Nanobody substitutions against a MazG-like protein

The target was a MazG-like nucleotide pyrophosphohydrolase family protein from Bacillaceae: MSDKNIVTETQESFYIYIERVARGAMNIAEKIREEQVGEAMNMIADFSEGVMWISQVIELMKNQNYKIDIDPTKLNEFLSEINEGLEREDYVIVADLFEYEIHPFFKQSQGERFIFEG

The starting binder was a nanobody (VHH): DVQLVESGGGLVQPGGSLRLSCAASGFTFSILDMSWFRQAPGKEREFIGAISQISGRTYYADSEKGRFTISRDNSKNTLYLQMNSLRPEDTAVYYCAASYGLGVTKAEEVDYWGQGTLVTVSS

The two are predicted to dock like this:
Amino acid sequence: MSDKNIVTETQESFYIYIERVARGAMNIAEKIREEQVGEAMNMIADFSEGVMWISQVIELMKNQNYKIDIDPTKLNEFLSEINEGLEREDYVIVADLFEYEIHPFFKQSQGERFIFEG
Amino acid sequence: DVQLVESGGGLVQPGGSLRLSCAASGFTFSILDMSWFRQAPGKEREFIGAISQISGRTYYADSEKGRFTISRDNSKNTLYLQMNSLRPEDTAVYYCAASYGLGVTKAEEVDYWGQGTLVTVSS
């Protein structure tokens, strides 16, 4: 019944998840470079689902008049680039994408907070 | 608050089977993975396997070559670890864990721990 509690709990989970995804991006790059491609592919699948959750939370909070300075369209661009690299079996590019583009994006995002604008 | 309570530990003979349970609570809108670790005397906590909350996909440590199976009962919010062909070296405290993040396999990256349940494999 506490809509306010659900909003707050979701925002808190979001902040923690953003931090953990940044670490996850580096772990994925490392796994690829260590030739553990099967494990990396599983983590990339989890990353894709995590991105969808992040985008859903941002939209949900927007409907509650909260705004956060994190651009979800950039996340969709990352997923597209990952898929292109995987389709070409260019694991060097995929590892570089995670280390040099995805990781910094989430590191920058760690300081962002939902701001009520109602 | 996330709370994890393990049960099902005990004494079992070599070659036997045992199923551990982890009752999880405190999830209201969650992206947490759930996992099993174990800690033998004098050793570090060792990853066994996990299940992703969002996808339901399971993943295991390479060293756990098919003897252990992780499953979840969504209606009871309970995680299971089925252990078959048990050996004396499987003697350990088994921990349920929950983590935010992607493919967490390291104990230092776990966000929530249960209290553990002792499994002893002995003749």
């Amino acid at each position: 019944m506490s809509d306010k509690n659900i909003v707050t709990e979701t925002q808190e989970s979001f902040y923690i998840y953003i931090e953990r995804v940044a670490r996850g991006a580096m772990n994925i790059a490392e796994k690829i470079r260590e030739e553990q491609v099967g494990e990396a592919m599983n983590m990339i699948a989890d990353f894709s689902e995590g991105v969808m959750w992040i985008s859903q939370v941002i939209e949900l909070m927007k409907n509650q008049n909260y705004k956060i300075d994190i651009d979800p369209t950039k996340l969709n661009e990352f997923l597209s680039e990952i898929n292109e690299g995987l389709e070409r079996e260019d694991y060097v590019i995929v590892a570089d994408l995670f280390e040099y583009e995805i990781h910094p994006f989430f590191k920058q995002s760690q300081g962002e907070r939902f701001i009520f604008e109602g | 608050d996330v709370q994890l309570v393990e049960s099902g530990g005990g004494l079992v003979q070599p070659g036997g089977s045992l199923r551990l349970s982890c009752a999880a609570s405190g999830f209201t809108f969650s992206i947490l993975d759930m996992s099993w670790f174990r800690q033998a005397p004098g050793k570090e906590r060792e990853f066994i396997g996990a299940i992703s909350q969002i996808s339901g996909r399971t993943y295991y440590a390479d060293s756990e070559k098919g003897r252990f199976t992780i499953s979840r009962d969504n209606s009871k919010n309970t995680l299971y670890l089925q252990m078959n062909s048990l050996r004396p070296e499987d003697t350990a405290v088994y921990y349920c864990a929950a983590s935010y993040g992607l493919g967490v396999t390291k104990a230092e990256e776990v966000d929530y721990w249960g209290q553990g349940t002792l499994v002893t494999v002995s003749s």

The site lay on a helical face of the target. From the binder's CDR1 loop, Phe29 and Ile31 rested on target Trp53. In CDR2, Ile54 and Arg57 met the acidic target residues Glu49 and Asp46. CDR3 set Leu102 against target Val21, Gly24, Asp46 and Phe47, while its Glu109 and Asp111 formed salt bridges with target Arg23 and Arg20, respectively. Numbering ran sequentially along each chain, without an antibody scheme. All structures and binding effects were computed, not measured, and may be mistaken.

The first design had tryptophan in place of the binder's Tyr100, and predicted binding was greatly reduced. This CDR3 tyrosine had hydrogen-bonded to target Ser13 and lain against Ser13, Ile16 and Arg20. The variant could not be placed reliably on the target, perhaps because the larger ring fitted that surface poorly.

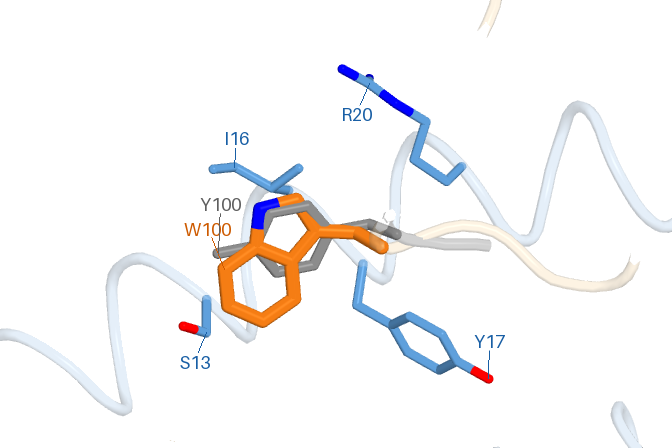
Tryptophan (orange) in place of Tyr100 (gray), overlaid on the earlier pose, with target Ser13, Ile16, Tyr17 and Arg20 (blue). The close-ups each come from a single predicted structure, whose polar contacts are dashed; the text goes by what most predictions agree on, which may be fewer bonds.

With lysine in place of Gly103 and threonine in place of Glu109, both in CDR3, the next design came out far behind the start in the prediction. Gly103 had only grazed target Met43 and Asp46, whereas Glu109 had paired with target Arg23. No dependable complex emerged. Either losing that salt bridge or adding a long, positive side chain could have been responsible.

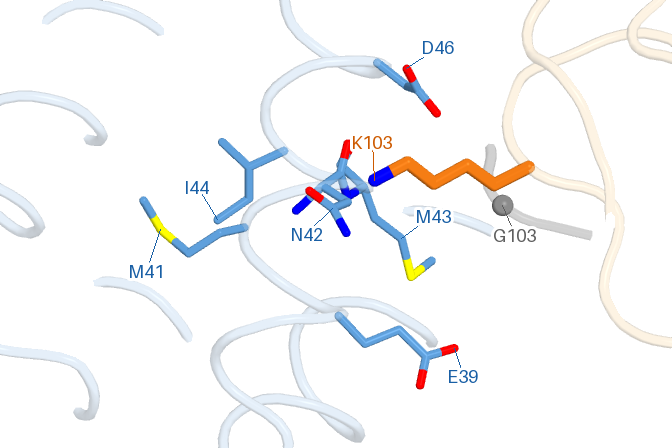
Lysine in place of Gly103, overlaid on the earlier pose, with target residues including Glu39, Asn42, Met43 and Asp46.

Asparagine in place of Ser55, in the starting design's CDR2, was predicted to be very damaging. The serine had sat at the fringe of target Asp46 and Glu49, and the variant's position was uncertain. Such light contact did not explain so large a loss, although room for a bigger side chain may have been limited.

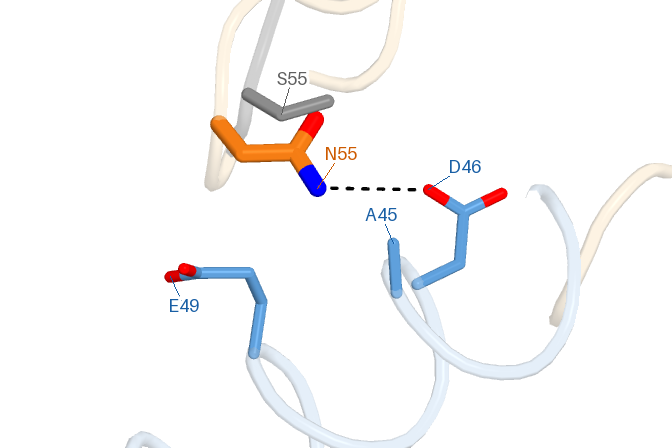
Asparagine in place of Ser55, with target Ala45, Asp46 and Glu49.

Leucine in place of Arg57, also in CDR2, sharply reduced predicted binding relative to the start. The arginine had leaned on target Asn42 and formed a salt bridge with target Asp46. Leucine cannot offer a carboxylate either a charge or a side-chain hydrogen bond, which may be why the model found no convincing arrangement.

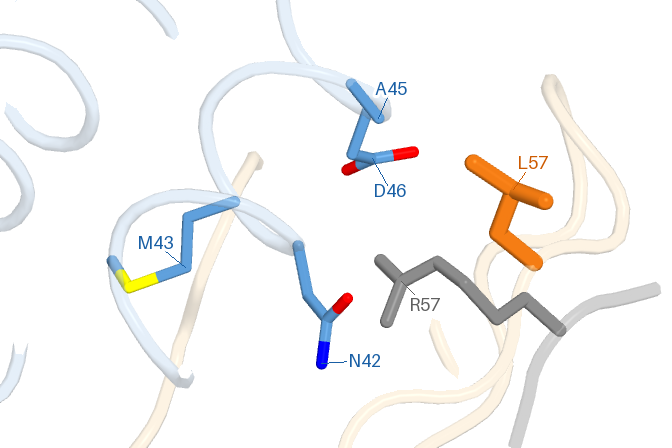
Leucine in place of Arg57, with target Asn42, Met43, Ala45 and Asp46.

A design with histidine in place of Thr105 and tryptophan in place of Glu109 fell far behind the start in the prediction. In CDR3, Thr105 had only brushed target Glu39, while Glu109 had engaged target Arg23. The new contacts could not be established. Both designs lacking Glu109 had now fared badly, suggesting that its charge mattered, but neither isolated that substitution.

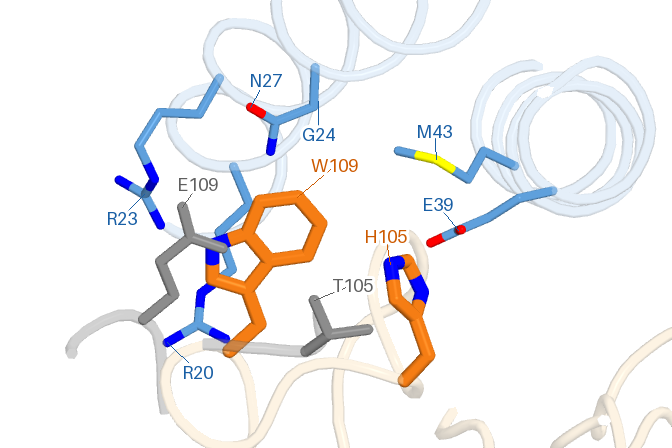
Histidine in place of Thr105 and tryptophan in place of Glu109, with target Arg20, Arg23, Gly24, Asn27, Glu39 and Met43.

Next came arginine in place of Gly101 in the starting CDR3, and predicted binding was much reduced. The glycine had made glancing contact with target Tyr17 and Arg20. The variant gave no trustworthy structure, but an arginine here might have crowded the loop or repelled target Arg20.

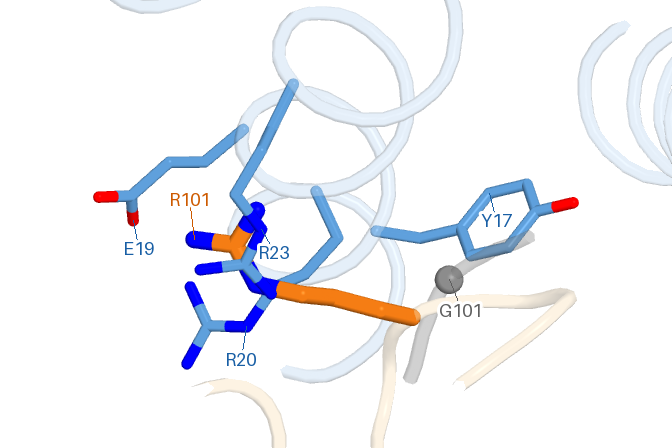
Arginine in place of Gly101, overlaid on the earlier pose, with target Tyr17, Glu19, Arg20 and Arg23.

Lysine in place of Tyr100 was predicted to be highly damaging to the starting design. The ring that had covered target Ser13, Ile16 and Arg20 gave way to a flexible, positive chain, and the binder's placement became doubtful. Together with the tryptophan result, this suggested that the surface suited tyrosine's particular size and shape.

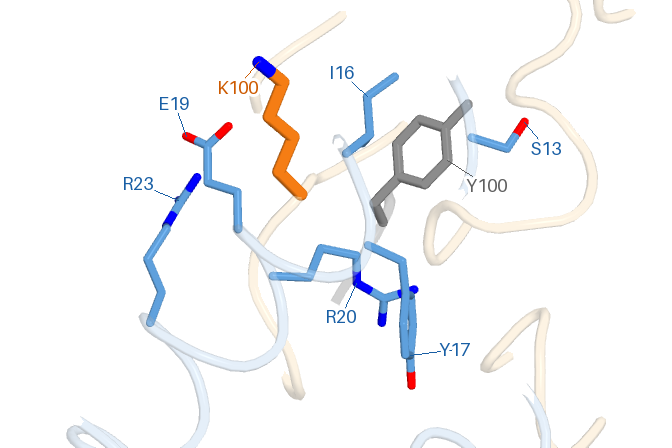
Lysine in place of Tyr100, with target residues including Ser13, Ile16, Arg20 and Arg23.

Threonine in place of Ser55 left the binder far behind the start in the prediction. It kept the hydroxyl that serine had carried near target Asp46 and Glu49 and added only a methyl group, yet no reliable complex resulted. Both replacements at this position were larger than serine, consistent with a tight space or a sensitive loop conformation.

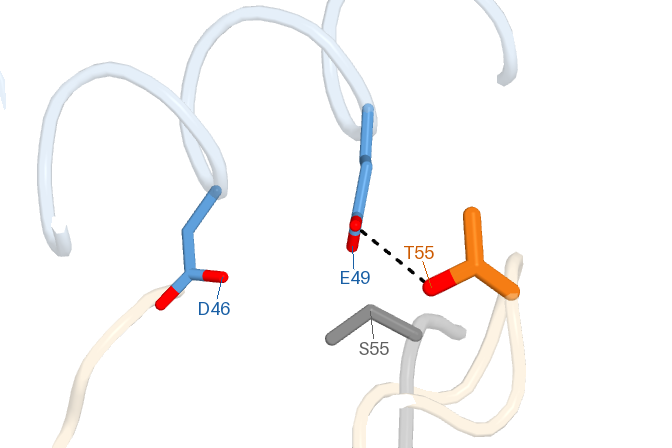
Threonine in place of Ser55, with target Asp46 and Glu49.

With asparagine in place of Ser52 in CDR2, predicted binding dropped far below that of the start. Ser52 had scarcely reached target Asp46, and the variant had no well-defined position, so the contacts left the loss unexplained.

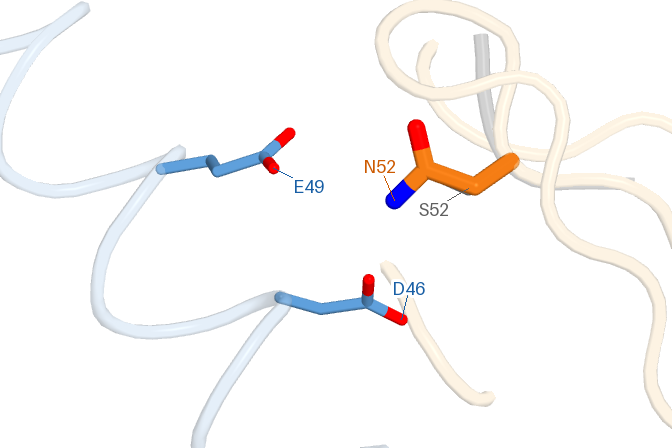
Asparagine in place of Ser52, overlaid on the earlier pose, with target Asp46 and Glu49.

Aspartate in place of the same Ser52 reduced predicted binding, though less severely. The binding geometry was again unresolved. Repulsion from target Asp46 was possible, but neutral asparagine had done worse, so a need for serine's small size fitted the two results better.

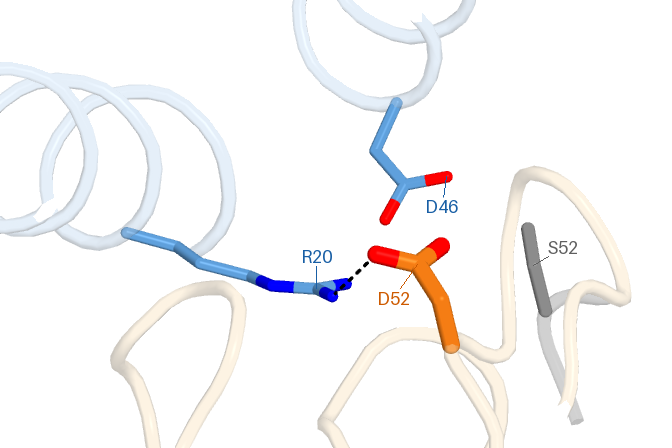
Aspartate in place of Ser52, with target Arg20 and Asp46.

Leucine in place of Ile54, combined with phenylalanine in place of Tyr100, was predicted to be damaging. The first substitution reshaped the CDR2 side chain lying on target Glu49, and the second removed the hydroxyl from the CDR3 ring beside target Ser13. The complex could not be modelled with confidence, and the two effects could not be separated. The start remained the best design so far.

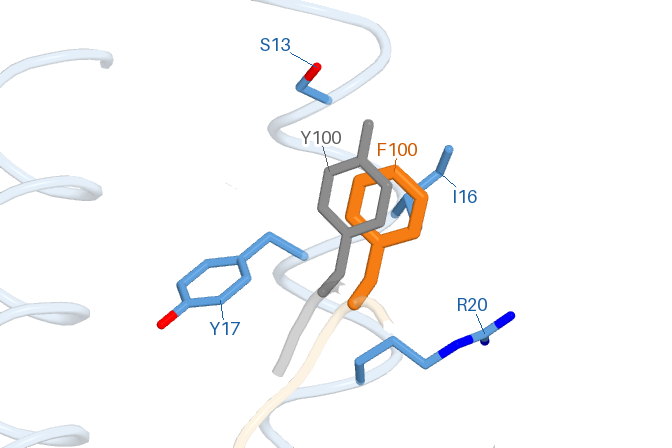
Phenylalanine in place of Tyr100, with target Ser13, Ile16, Tyr17 and Arg20.

Proline in place of Ile31, in CDR1, improved predicted binding. Like isoleucine, proline nestled against the rings of target Tyr17 and Trp53. Elsewhere, binder Tyr100 gained a backbone hydrogen bond to target Arg20, and binder Glu109 lost its packing against target Arg23. Proline restricts the backbone, so it may have steadied the loop while preserving a nonpolar contact. This became the best design so far.

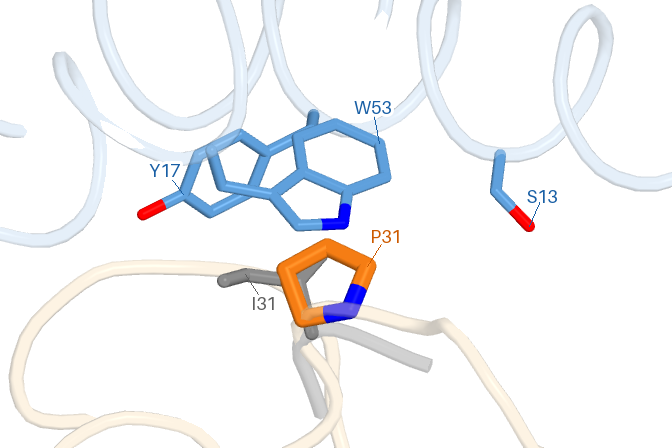
Proline in place of Ile31, with target Ser13, Tyr17 and Trp53.

The Pro31 design then received methionine in place of Phe29 and alanine in place of Ser30, and the variant came out behind in the prediction. Phe29 had covered target Trp53, Val57 and Leu60, whereas methionine lay against target Thr10 and made a backbone hydrogen bond to Trp53. Ala30 settled against target Ser13, Tyr17 and Trp53, where serine had made little contact. Binder Glu109 regained its packing, but the binder lost the Tyr100 backbone bond, the contact of Ile54 with target Trp53 and that of Leu102 with target Gly24. Uncovering the hydrophobic patch may have outweighed the gains, though neither substitution was tested alone. Both were dropped.

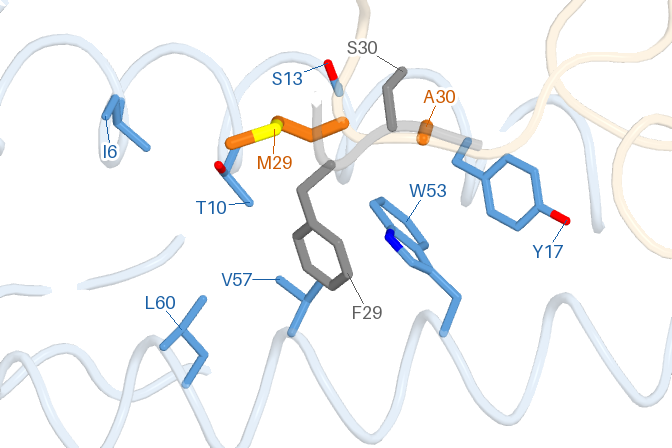
Methionine in place of Phe29 and alanine in place of Ser30, with target residues including Thr10, Tyr17, Trp53, Val57 and Leu60.

Aspartate in place of Gly103, again on the Pro31 design, was predicted to be advantageous. Glycine had hardly met target Asp46, while aspartate rested against target Met43. In CDR2, Ser52 and Ser55 gained hydrogen bonds to target Glu49. Against this, binder Asp33 came close to the like-charged target Asp46, binder Arg57 lost its packing on target Asn42, and the Tyr100 backbone bond disappeared. Position 103 could therefore hold a side chain, and nearby target Lys31 may have favored an acid over the lysine tried earlier in a pair. Asp103 was carried forward with Pro31.

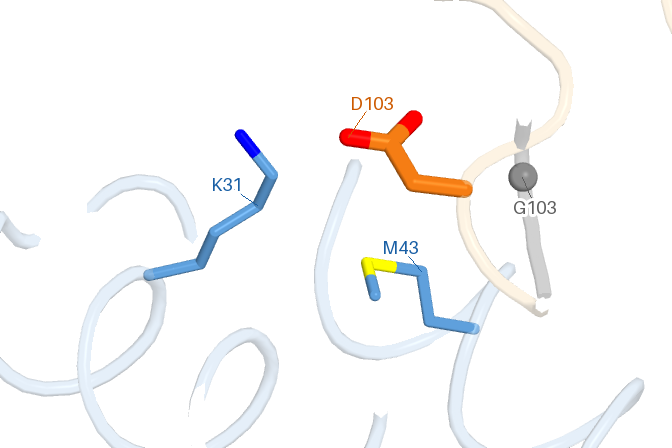
Aspartate in place of Gly103, with target Lys31 and Met43.

Adding arginine in place of Asp33 and tyrosine in place of Thr105 improved predicted binding over the best design so far. In CDR1, Arg33 packed against target Asp46 and formed a salt bridge where two negative charges had been neighbors. In CDR3, threonine had made no lasting contact, but tyrosine lay across target Glu39 and Met43 and hydrogen-bonded to target Asn42. Binder Ile54 exchanged target Trp53 for Met52 and gained a backbone hydrogen bond to target Glu49. Binder Arg57 gained a hydrogen bond to Asn42 and lost a salt bridge with Glu49, and binder Ser55 no longer packed against Glu49. The charge reversal and the added ring were both plausible contributors, but their shares were unknown. Both were kept.

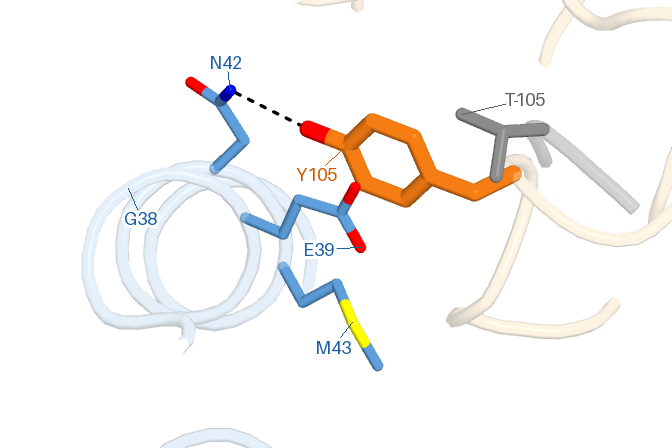
Tyrosine in place of Thr105, with target Gly38, Glu39, Asn42 and Met43.

The best design overall carried Pro31, Arg33, Asp103 and Tyr105, and it came out far ahead of the start in the prediction, with a confidently modelled interface. Its sequence was: DVQLVESGGGLVQPGGSLRLSCAASGFTFSPLRMSWFRQAPGKEREFIGAISQISGRTYYADSEKGRFTISRDNSKNTLYLQMNSLRPEDTAVYYCAASYGLDVYKAEEVDYWGQGTLVTVSS

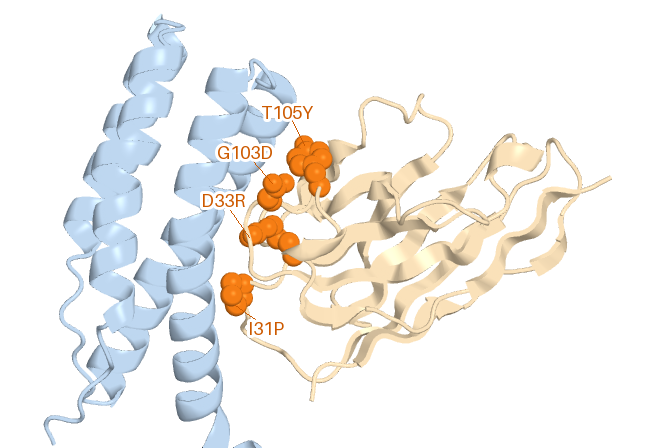
The final complex, with the target in pale blue, the binder in pale orange and the side chains that differ from the start as orange spheres.

The predictions favored a binder that matched the target's charges patch by patch. In the final model, binder Arg33 and Arg57 paired with target Asp46, while binder Asp103, Glu109 and Asp111 paired with target Lys31, Arg23 and Arg20, respectively. Target Glu49 took hydrogen bonds from the binder's small Ser52 and Ser55 and from the backbone of Gln53 and Ile54, and binder Tyr59 hydrogen-bonded to target Asp46.

They also favored fitted nonpolar and aromatic side chains on the binder: Phe29 over target Trp53, Val57 and Leu60, a compact Pro31 against target Tyr17 and Trp53, Tyr100 along target Ile16 and Arg20, Leu102 by target Val21 and Phe47, and Tyr105 over target Met43. They disfavored enlarging binder Ser52 or Ser55, replacing Tyr100, putting arginine at position 101 near target Arg20, and trading Arg57 for leucine. Giving up Phe29 or Glu109 also looked unfavorable, although that evidence came only from paired substitutions.